# Reviewing a minibinder interface against an ATPase

A tyrosine on a loop marks this site on the target, an ATPase or one domain of it. Lysines and arginines lie to one side, and a helix with both acidic and basic residues lies to the other. The binder, an 88-residue minibinder, meets this surface with its second and third helices. All structures and binding outcomes here are computed, and none has been checked by experiment.

Target sequence: MKIINTLFILSIITGSYSLQAQVVEDTLLVKGVCKMCKERIETAAYIKGVKFASWNNETDELSIAYREDKTSREEIQESLLKAGHNVGDTKPTDEAYNSLPGCCRYDEVDKH

Starting design, the first lead: STYERVERLVGKVMEEGESLSRSELLEIRSDLKKIRATLDARDTRLFFRLRSAGPREASRIERQLAIVDAYLMMVNEGTRRIQSLLDQ

Predicted structure:
């Protein structure tokens, strides 16, 4: 009985040992106006663990790649919201939105 | 070294940023983007070496990763400061 239990424990540890953190690729919809917002959005997206962030000002698509053992989609989204940018269906606080420079206020200025 | 460049560029932004011209801020932002790419590549190489490392080697690699991560955080903070200054 004890030998069987030891073998099960070793098998579980070995199986867990084969698990590894991965780089996750994802796309977020992040509201912005122009190419100058691109640097602002990408800077906010580059938190610890993010390997790549590229925002397309024509489609509002932010392409990201991140280490899943260091961060998450939700933490990246929180950083973007704190910077004042809407992410998907989630709105920033009024304070965060009003912190945007005028050219980045997507509720007030059309894309260009 | 790359780390020494980060300390100089980020230090300049944090200590003198309000006196830097827009042109100087943009140049430093560009330099920090290039440095970030270099440090990300180093982090990725160390991360994959860690997967096959024995315990003693893993400990050494984890220390190297901690250093790279600290400098990546400095780059990100410097870049955020530059962006804040440019937003003014």
């Amino acid at each position: 009985m004890k030998i069987i239990n030891t073998l099960f424990i070793l098998s579980i540890i070995t199986g867990s040992y084969s698990l590894q953190a991965q780089v996750v690729e994802d796309t977020l919809l992040v509201k912005g106006v122009c190419k100058m917002c691109k640097e602002r959005i990408e800077t906010a997206a580059y938190i610890k663990g993010v390997k790549f962030a590229s925002w397309n000002n024509e489609t509002d698509e932010l392409s990201i790649a991140y280490r899943e053992d260091k961060t998450s989609r939700e933490e990246i989204q929180e950083s973007l919201l704190k910077a004042g940018h809407n992410v998907g269906d989630t709105k920033p606080t009024d304070e965060a939105y009003n912190s945007l420079p005028g050219c980045c206020r997507y509720d007030e200025v059309d894309k260009h | 070294s790359t780390y020494e460049r980060v300390e100089r560029l980020v230090g300049k932004v944090m200590e003198e940023g309000e006196s830097l011209s827009r042109s100087e801020l943009l140049e430093i932002r560009s330099d920090l983007k290039k440095i970030r790419a270099t440090l990300d590549a180093r982090d990725t190489r160390l991360f994959f070496r860690l997967r096959s490392a024995g315990p003693r080697e893993a400990s050494r690699i984890e220390r190297q990763l901690a250093i790279v991560d600290a400098y990546l955080m400095m780059v990100n903070e410097g870049t955020r400061r530059i962006q804040s200054l440019l937003d003014q």

## 1. R80I and D87L

On binder helix 3, R80 rests against target T43 and hydrogen-bonds to the backbone of target Y46. Binder D87 forms a salt bridge with target R40 and touches target P101. As a result of both swaps, much predicted affinity is lost. No reliable pose emerges. Neither hydrophobic replacement can make those polar bonds, though their effects cannot be separated here.

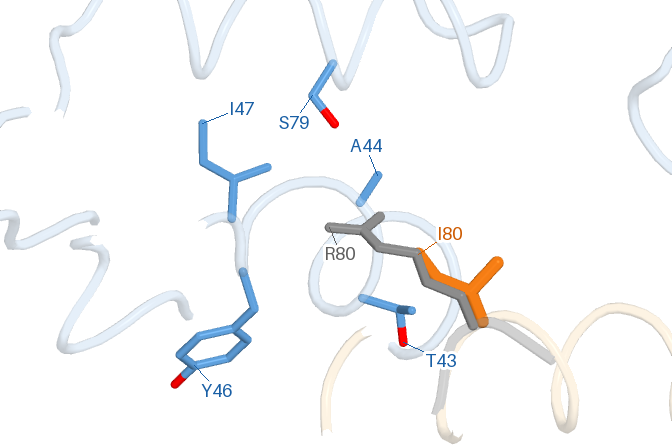
R80I laid onto the earlier pose near target T43 and Y46, with the old side chain gray, the new one orange and target residues blue. Only one of the repeated predictions is pictured each time, with dashes for its possible hydrogen bonds; the text goes by what most predictions agree on, which may be fewer bonds.

## 2. N76W

Binder N76, on helix 3, hydrogen-bonds to the backbone of target Y46. With tryptophan there, predicted binding is probably looser than in the current lead. The variant has no dependable placement, perhaps because the bulky indole cannot fit beside the loop while keeping a backbone bond.

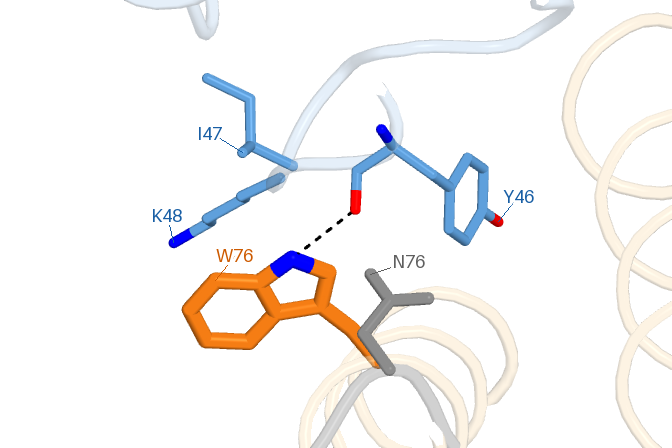
N76W beside target Y46, I47 and K48.

## 3. D43I

Binder D43, on helix 2, forms salt bridges with target K51, R67 and K70. In silico, isoleucine should sharply lower affinity. The complex becomes uncertain, likely because these clustered positive charges lose their counter-charge.

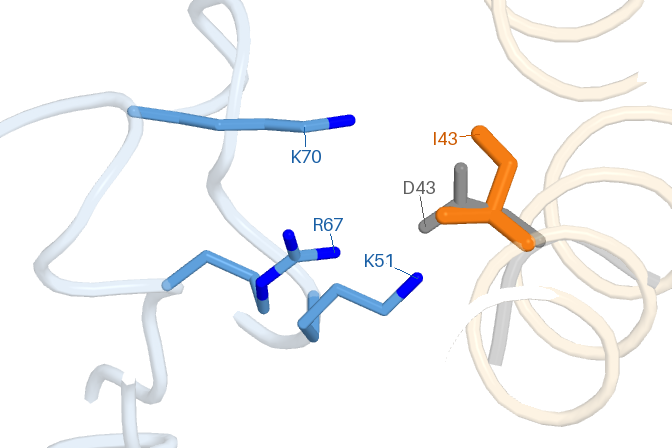
D43I laid onto the earlier pose near target K51, R67 and K70.

## 4. R80N

This swap shortens binder R80, which reaches target T43 and the Y46 backbone. Predicted affinity is lost as a result. Asparagine only grazes T43, and binder R36 also loses its bond to the backbone of target V50. Polarity alone seems insufficient without arginine's reach.

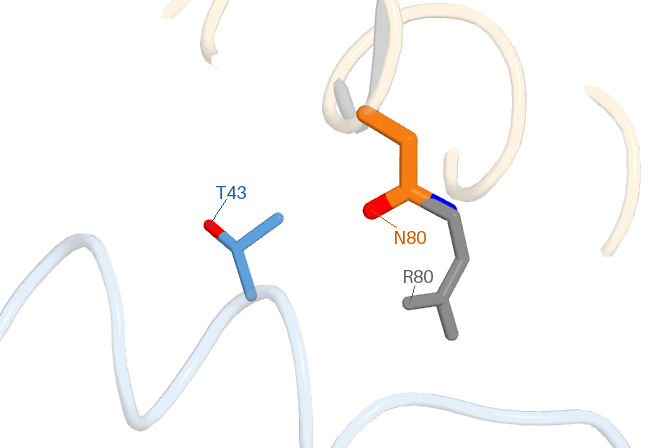
R80N near target T43, with the old binder laid onto the new pose.

## 5. R36F

Binder R36, on helix 2, lies against target Y46 and hydrogen-bonds to the backbone of target V50. The phenylalanine variant is predicted to bind far more loosely than the current lead. It finds no convincing pose. A neutral ring may be a poor substitute for a flexible cation that can both lie against tyrosine and donate hydrogen bonds.

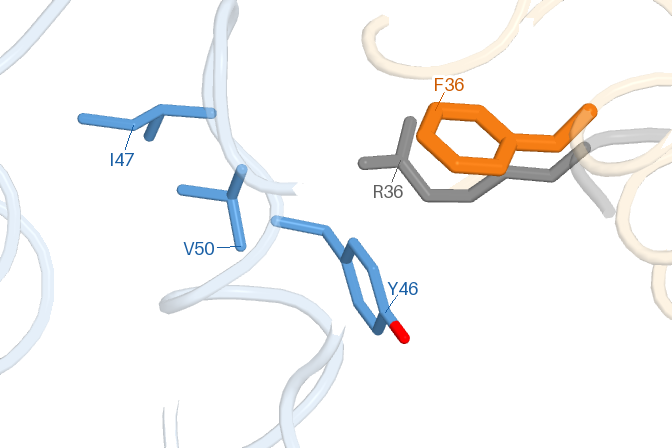
R36F near target Y46, I47 and V50.

## 6. T79N

Binder T79, on helix 3, sits against target T43. In silico, asparagine should not appreciably alter affinity. It makes only a glancing contact with T43, suggesting that this packing contributes little. The lead keeps T79.

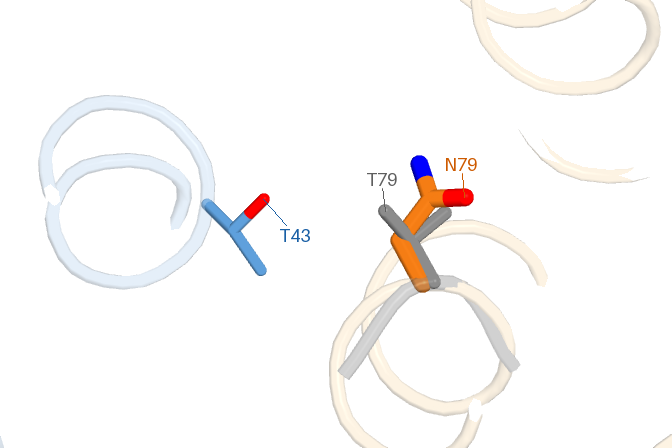
T79N beside target T43.

## 7. R36L

Leucine replaces binder R36, the partner of target Y46 and the V50 backbone. The result is a large loss of predicted affinity. Again the pose is unresolved. With both aromatic and aliphatic replacements faring poorly, hydrophobic contact alone appears inadequate here.

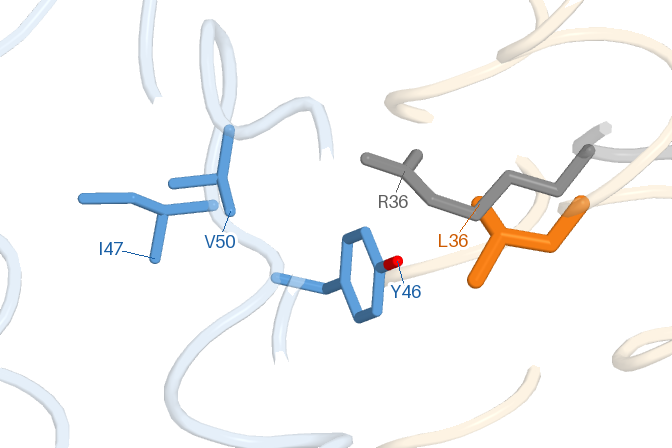
R36L near target Y46, I47 and V50.

## 8. D40R and T44D

On binder helix 2, D40 engages target K51 through packing, a salt bridge and a backbone hydrogen bond, while T44 hydrogen-bonds to the same lysine. Modelled binding with both swaps is probably much looser than in the current lead. No trustworthy pose remains. Repulsion between the new arginine and target K51 is plausible, but neither swap is isolated.

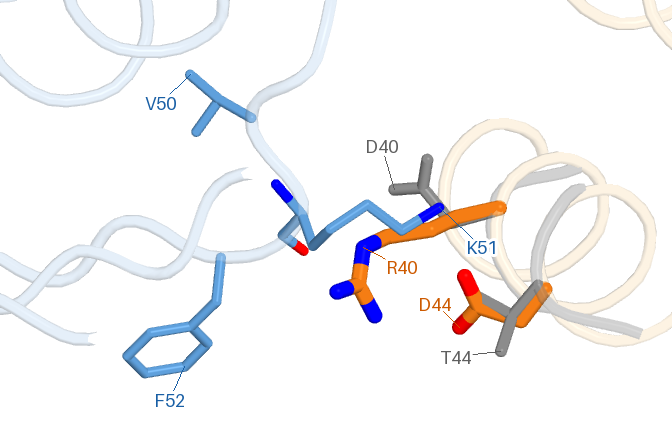
D40R and T44D laid onto the earlier pose near target V50, K51 and F52.

## 9. F47D and R51N

On binder helix 2, F47 packs against target A21 and R67, while R51 touches and hydrogen-bonds to target Q20. In silico, the two swaps should lower affinity. Binder D47 gains salt bridges with target K51 and R67, but binder N51 has no lasting partner. Binder R36 also loses its bond to the target V50 backbone, and binder D40 its salt bridge with target K51. The new charge pairs apparently fail to cover those losses and the missing ring.

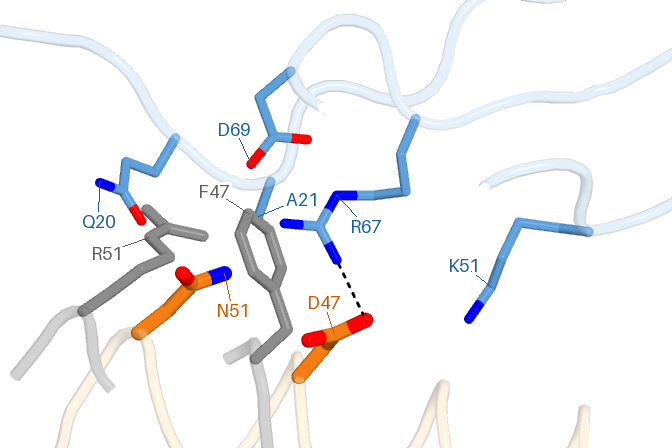
F47D and R51N near target Q20, A21, K51 and R67.

## 10. D69K

Binder D69, on helix 3, pairs with target K70. As a result of reversing its charge with lysine, predicted affinity falls steeply. The binder has no clear placement, consistent with an attraction turning into repulsion.

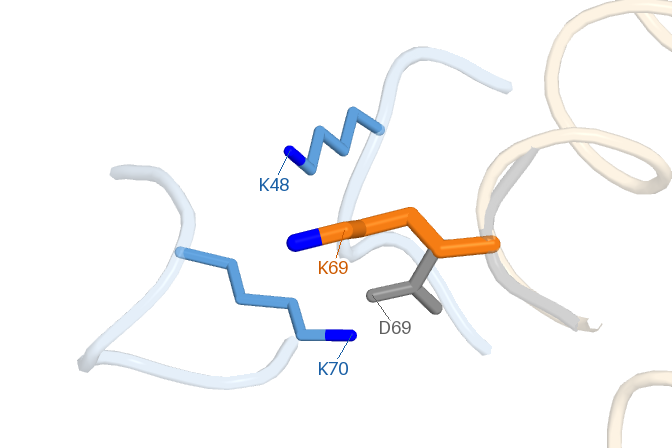
D69K laid onto the earlier pose near target K48 and K70.

## 11. F47Y

This swap adds a hydroxyl to binder F47, the ring against target A21 and R67. The variant is predicted to bind far more tightly and becomes the current lead. Binder Y47 still packs against R67, but no longer against A21, and shows no new hydrogen bond. Tyrosine may suit these polar surroundings better, though the contacts do not explain so large a gain.

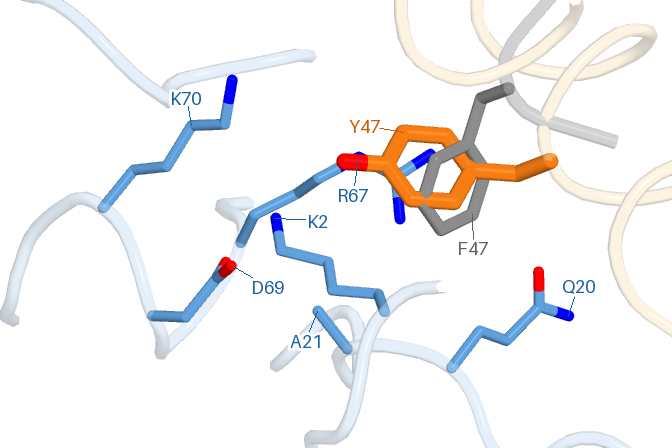
F47Y near target Q20, A21, R67 and K70.

## 12. D43N

In the current lead, binder D43 forms salt bridges with target K51 and R67. In silico, asparagine should greatly lower affinity. No credible pose survives. Because the amide keeps nearly the same shape, this result and D43I together point to a need for the negative charge.

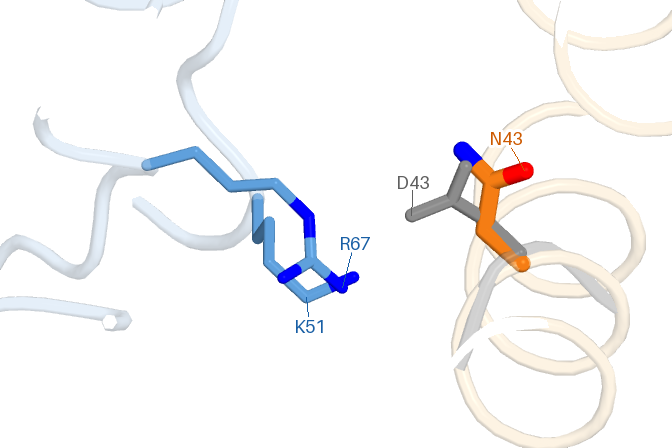
D43N laid onto the earlier pose near target K51 and R67.

## 13. D40N

Binder D40 packs against target K51 and forms a salt bridge with it. As a result of the swap to asparagine, predicted affinity is gained, and this variant becomes the current lead. The pose shifts, and binder N40 keeps the packing while forming hydrogen bonds with K51 that involve both partners' backbones. An amide can donate as well as accept, which may suit this target strand better than a carboxylate does.

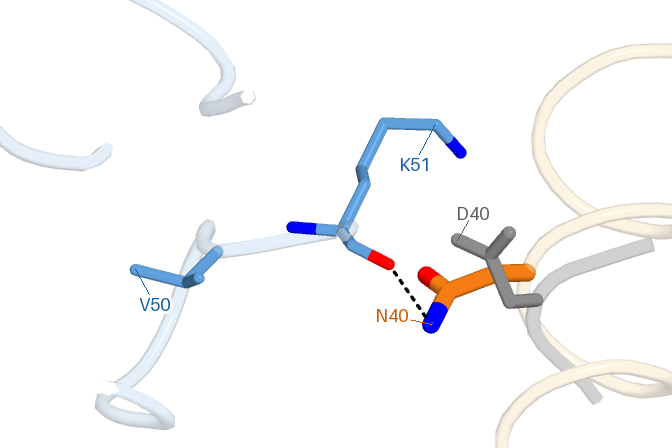
D40N beside target V50 and K51.

## 14. R29Y and R80F

Binder R29, on helix 2, lies against target E39, while binder R80 contacts target T43 and the Y46 backbone. With both made aromatic, predicted binding is probably looser than in the current lead. Binder Y29 keeps the packing and hydrogen-bonds to target T43 and to E39, including its backbone. Binder F80 packs on target T43 and A44 but cannot bond to the Y46 backbone. That loss would fit R80N, although R29Y may share responsibility.

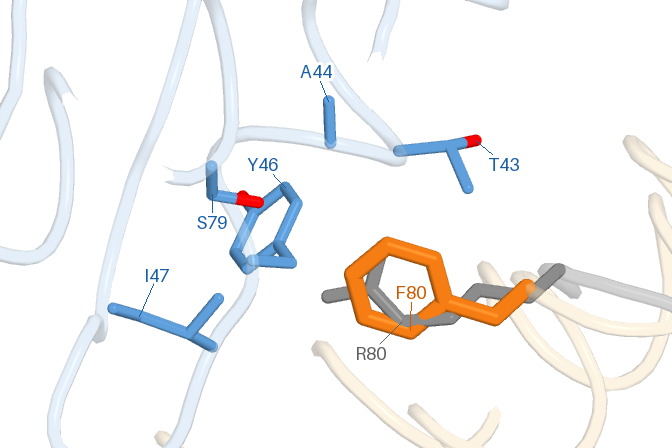
R80F near target T43, A44 and Y46.

## 15. D87A

Binder D87, near the end of helix 3, forms a salt bridge with target R40. In silico, alanine should lower affinity drastically. The pose is no longer well defined, suggesting that this charge pair anchors one end of the interface. Its loss could also account for the first variant's result.

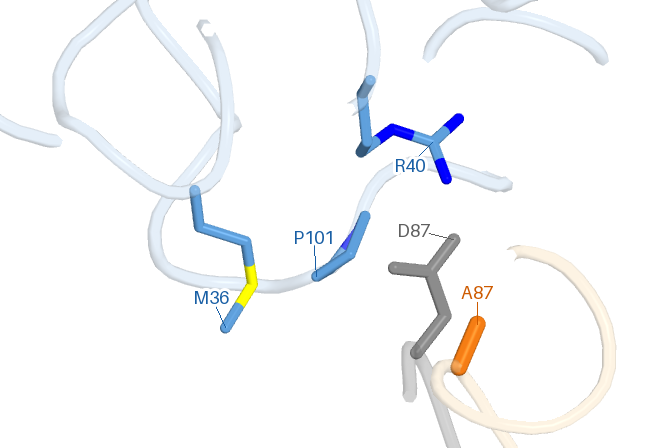
D87A near target M36, R40 and P101.

## 16. R36S and N76D

Binder R36 and N76 both rest against target Y46, and N76 also hydrogen-bonds to its backbone. As a result of these swaps, much predicted affinity is lost. The complex cannot be placed with confidence. Serine lacks arginine's reach and aspartate lacks the amide's hydrogen-bond donor, so either could be responsible.

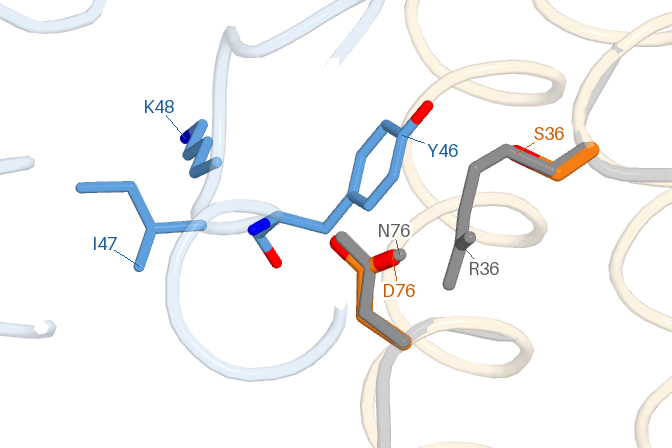
N76D and R36S laid onto the earlier pose near target Y46, I47 and K48.

## 17. T44D and N76Y

Binder T44 hydrogen-bonds to target K51, while binder N76 touches target Y46 and bonds to its backbone. With both swaps, predicted binding is probably tighter, and the variant becomes the current lead. Binder D44 forms salt bridges with target K51 and R67. Binder Y76 packs against target Y46 and I47 and hydrogen-bonds to the target V50 backbone, perhaps reaching where tryptophan could not. Neither swap can be credited alone, but T44D's presence here casts more suspicion on D40R in variant 8.

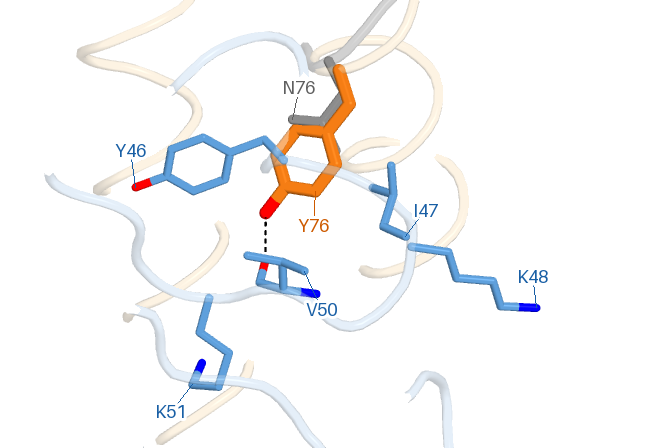
N76Y near target Y46, I47 and V50.

## 18. R51Q

Binder R51 now only brushes target Y17. In silico, glutamine should leave affinity about the same. It makes an equally faint contact with target Q20, so the position seems peripheral in this pose. The lead keeps R51.

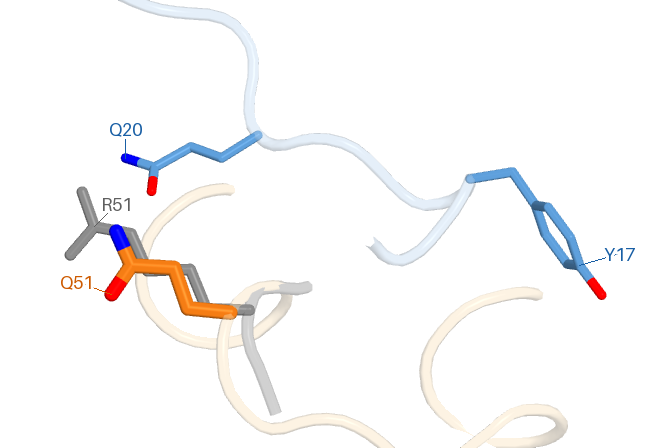
R51Q near target Y17 and Q20.

## What this target wants from a binder

The best design is variant 17, which carries D40N, T44D, F47Y and N76Y. Its interface is modelled with confidence, and its predicted binding is far better than that of the starting design.

Final sequence: STYERVERLVGKVMEEGESLSRSELLEIRSDLKKIRATLNARDDRLYFRLRSAGPREASRIERQLAIVDAYLMMVYEGTRRIQSLLDQ

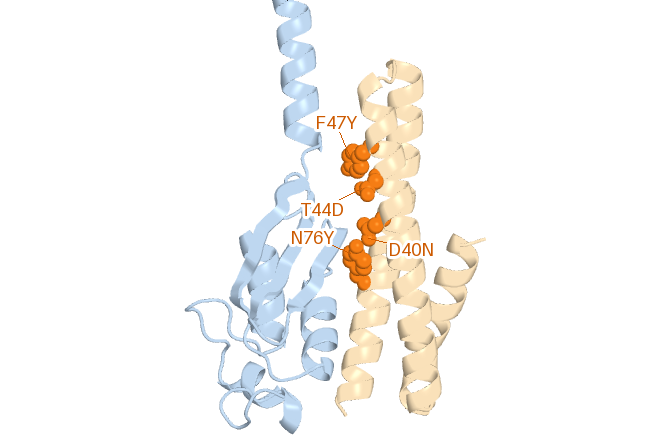
The final complex, with the target pale blue, the binder pale orange and side chains that differ from the start shown as orange spheres.

The predictions favor acids facing the target's basic residues: binder D43 by target R67, binder D69 by target K70 and binder D87 by target R40. Binder D44, facing target K51 and R67, fits that pattern but is never tested alone. Acid is not preferred everywhere, since binder position 40 does better with asparagine against target K51, and binder position 47 with tyrosine against target R67.

Around target Y46, the predictions favor side chains that combine packing with hydrogen-bonding ability. These are the arginines at binder 36 and 80 and, with support only from a paired swap, tyrosine at binder 76. Binder positions 51 and 79 each tolerate an amide and appear to carry less of the interface.

The predictions argue against removing or reversing the charge at binder 43, 69 or 87, against hydrophobic or short replacements for binder R36 and R80, and against tryptophan at binder 76. They also discourage judging a swap by its new contacts alone, because salt bridges and hydrogen bonds appear even in variants with weaker predicted binding.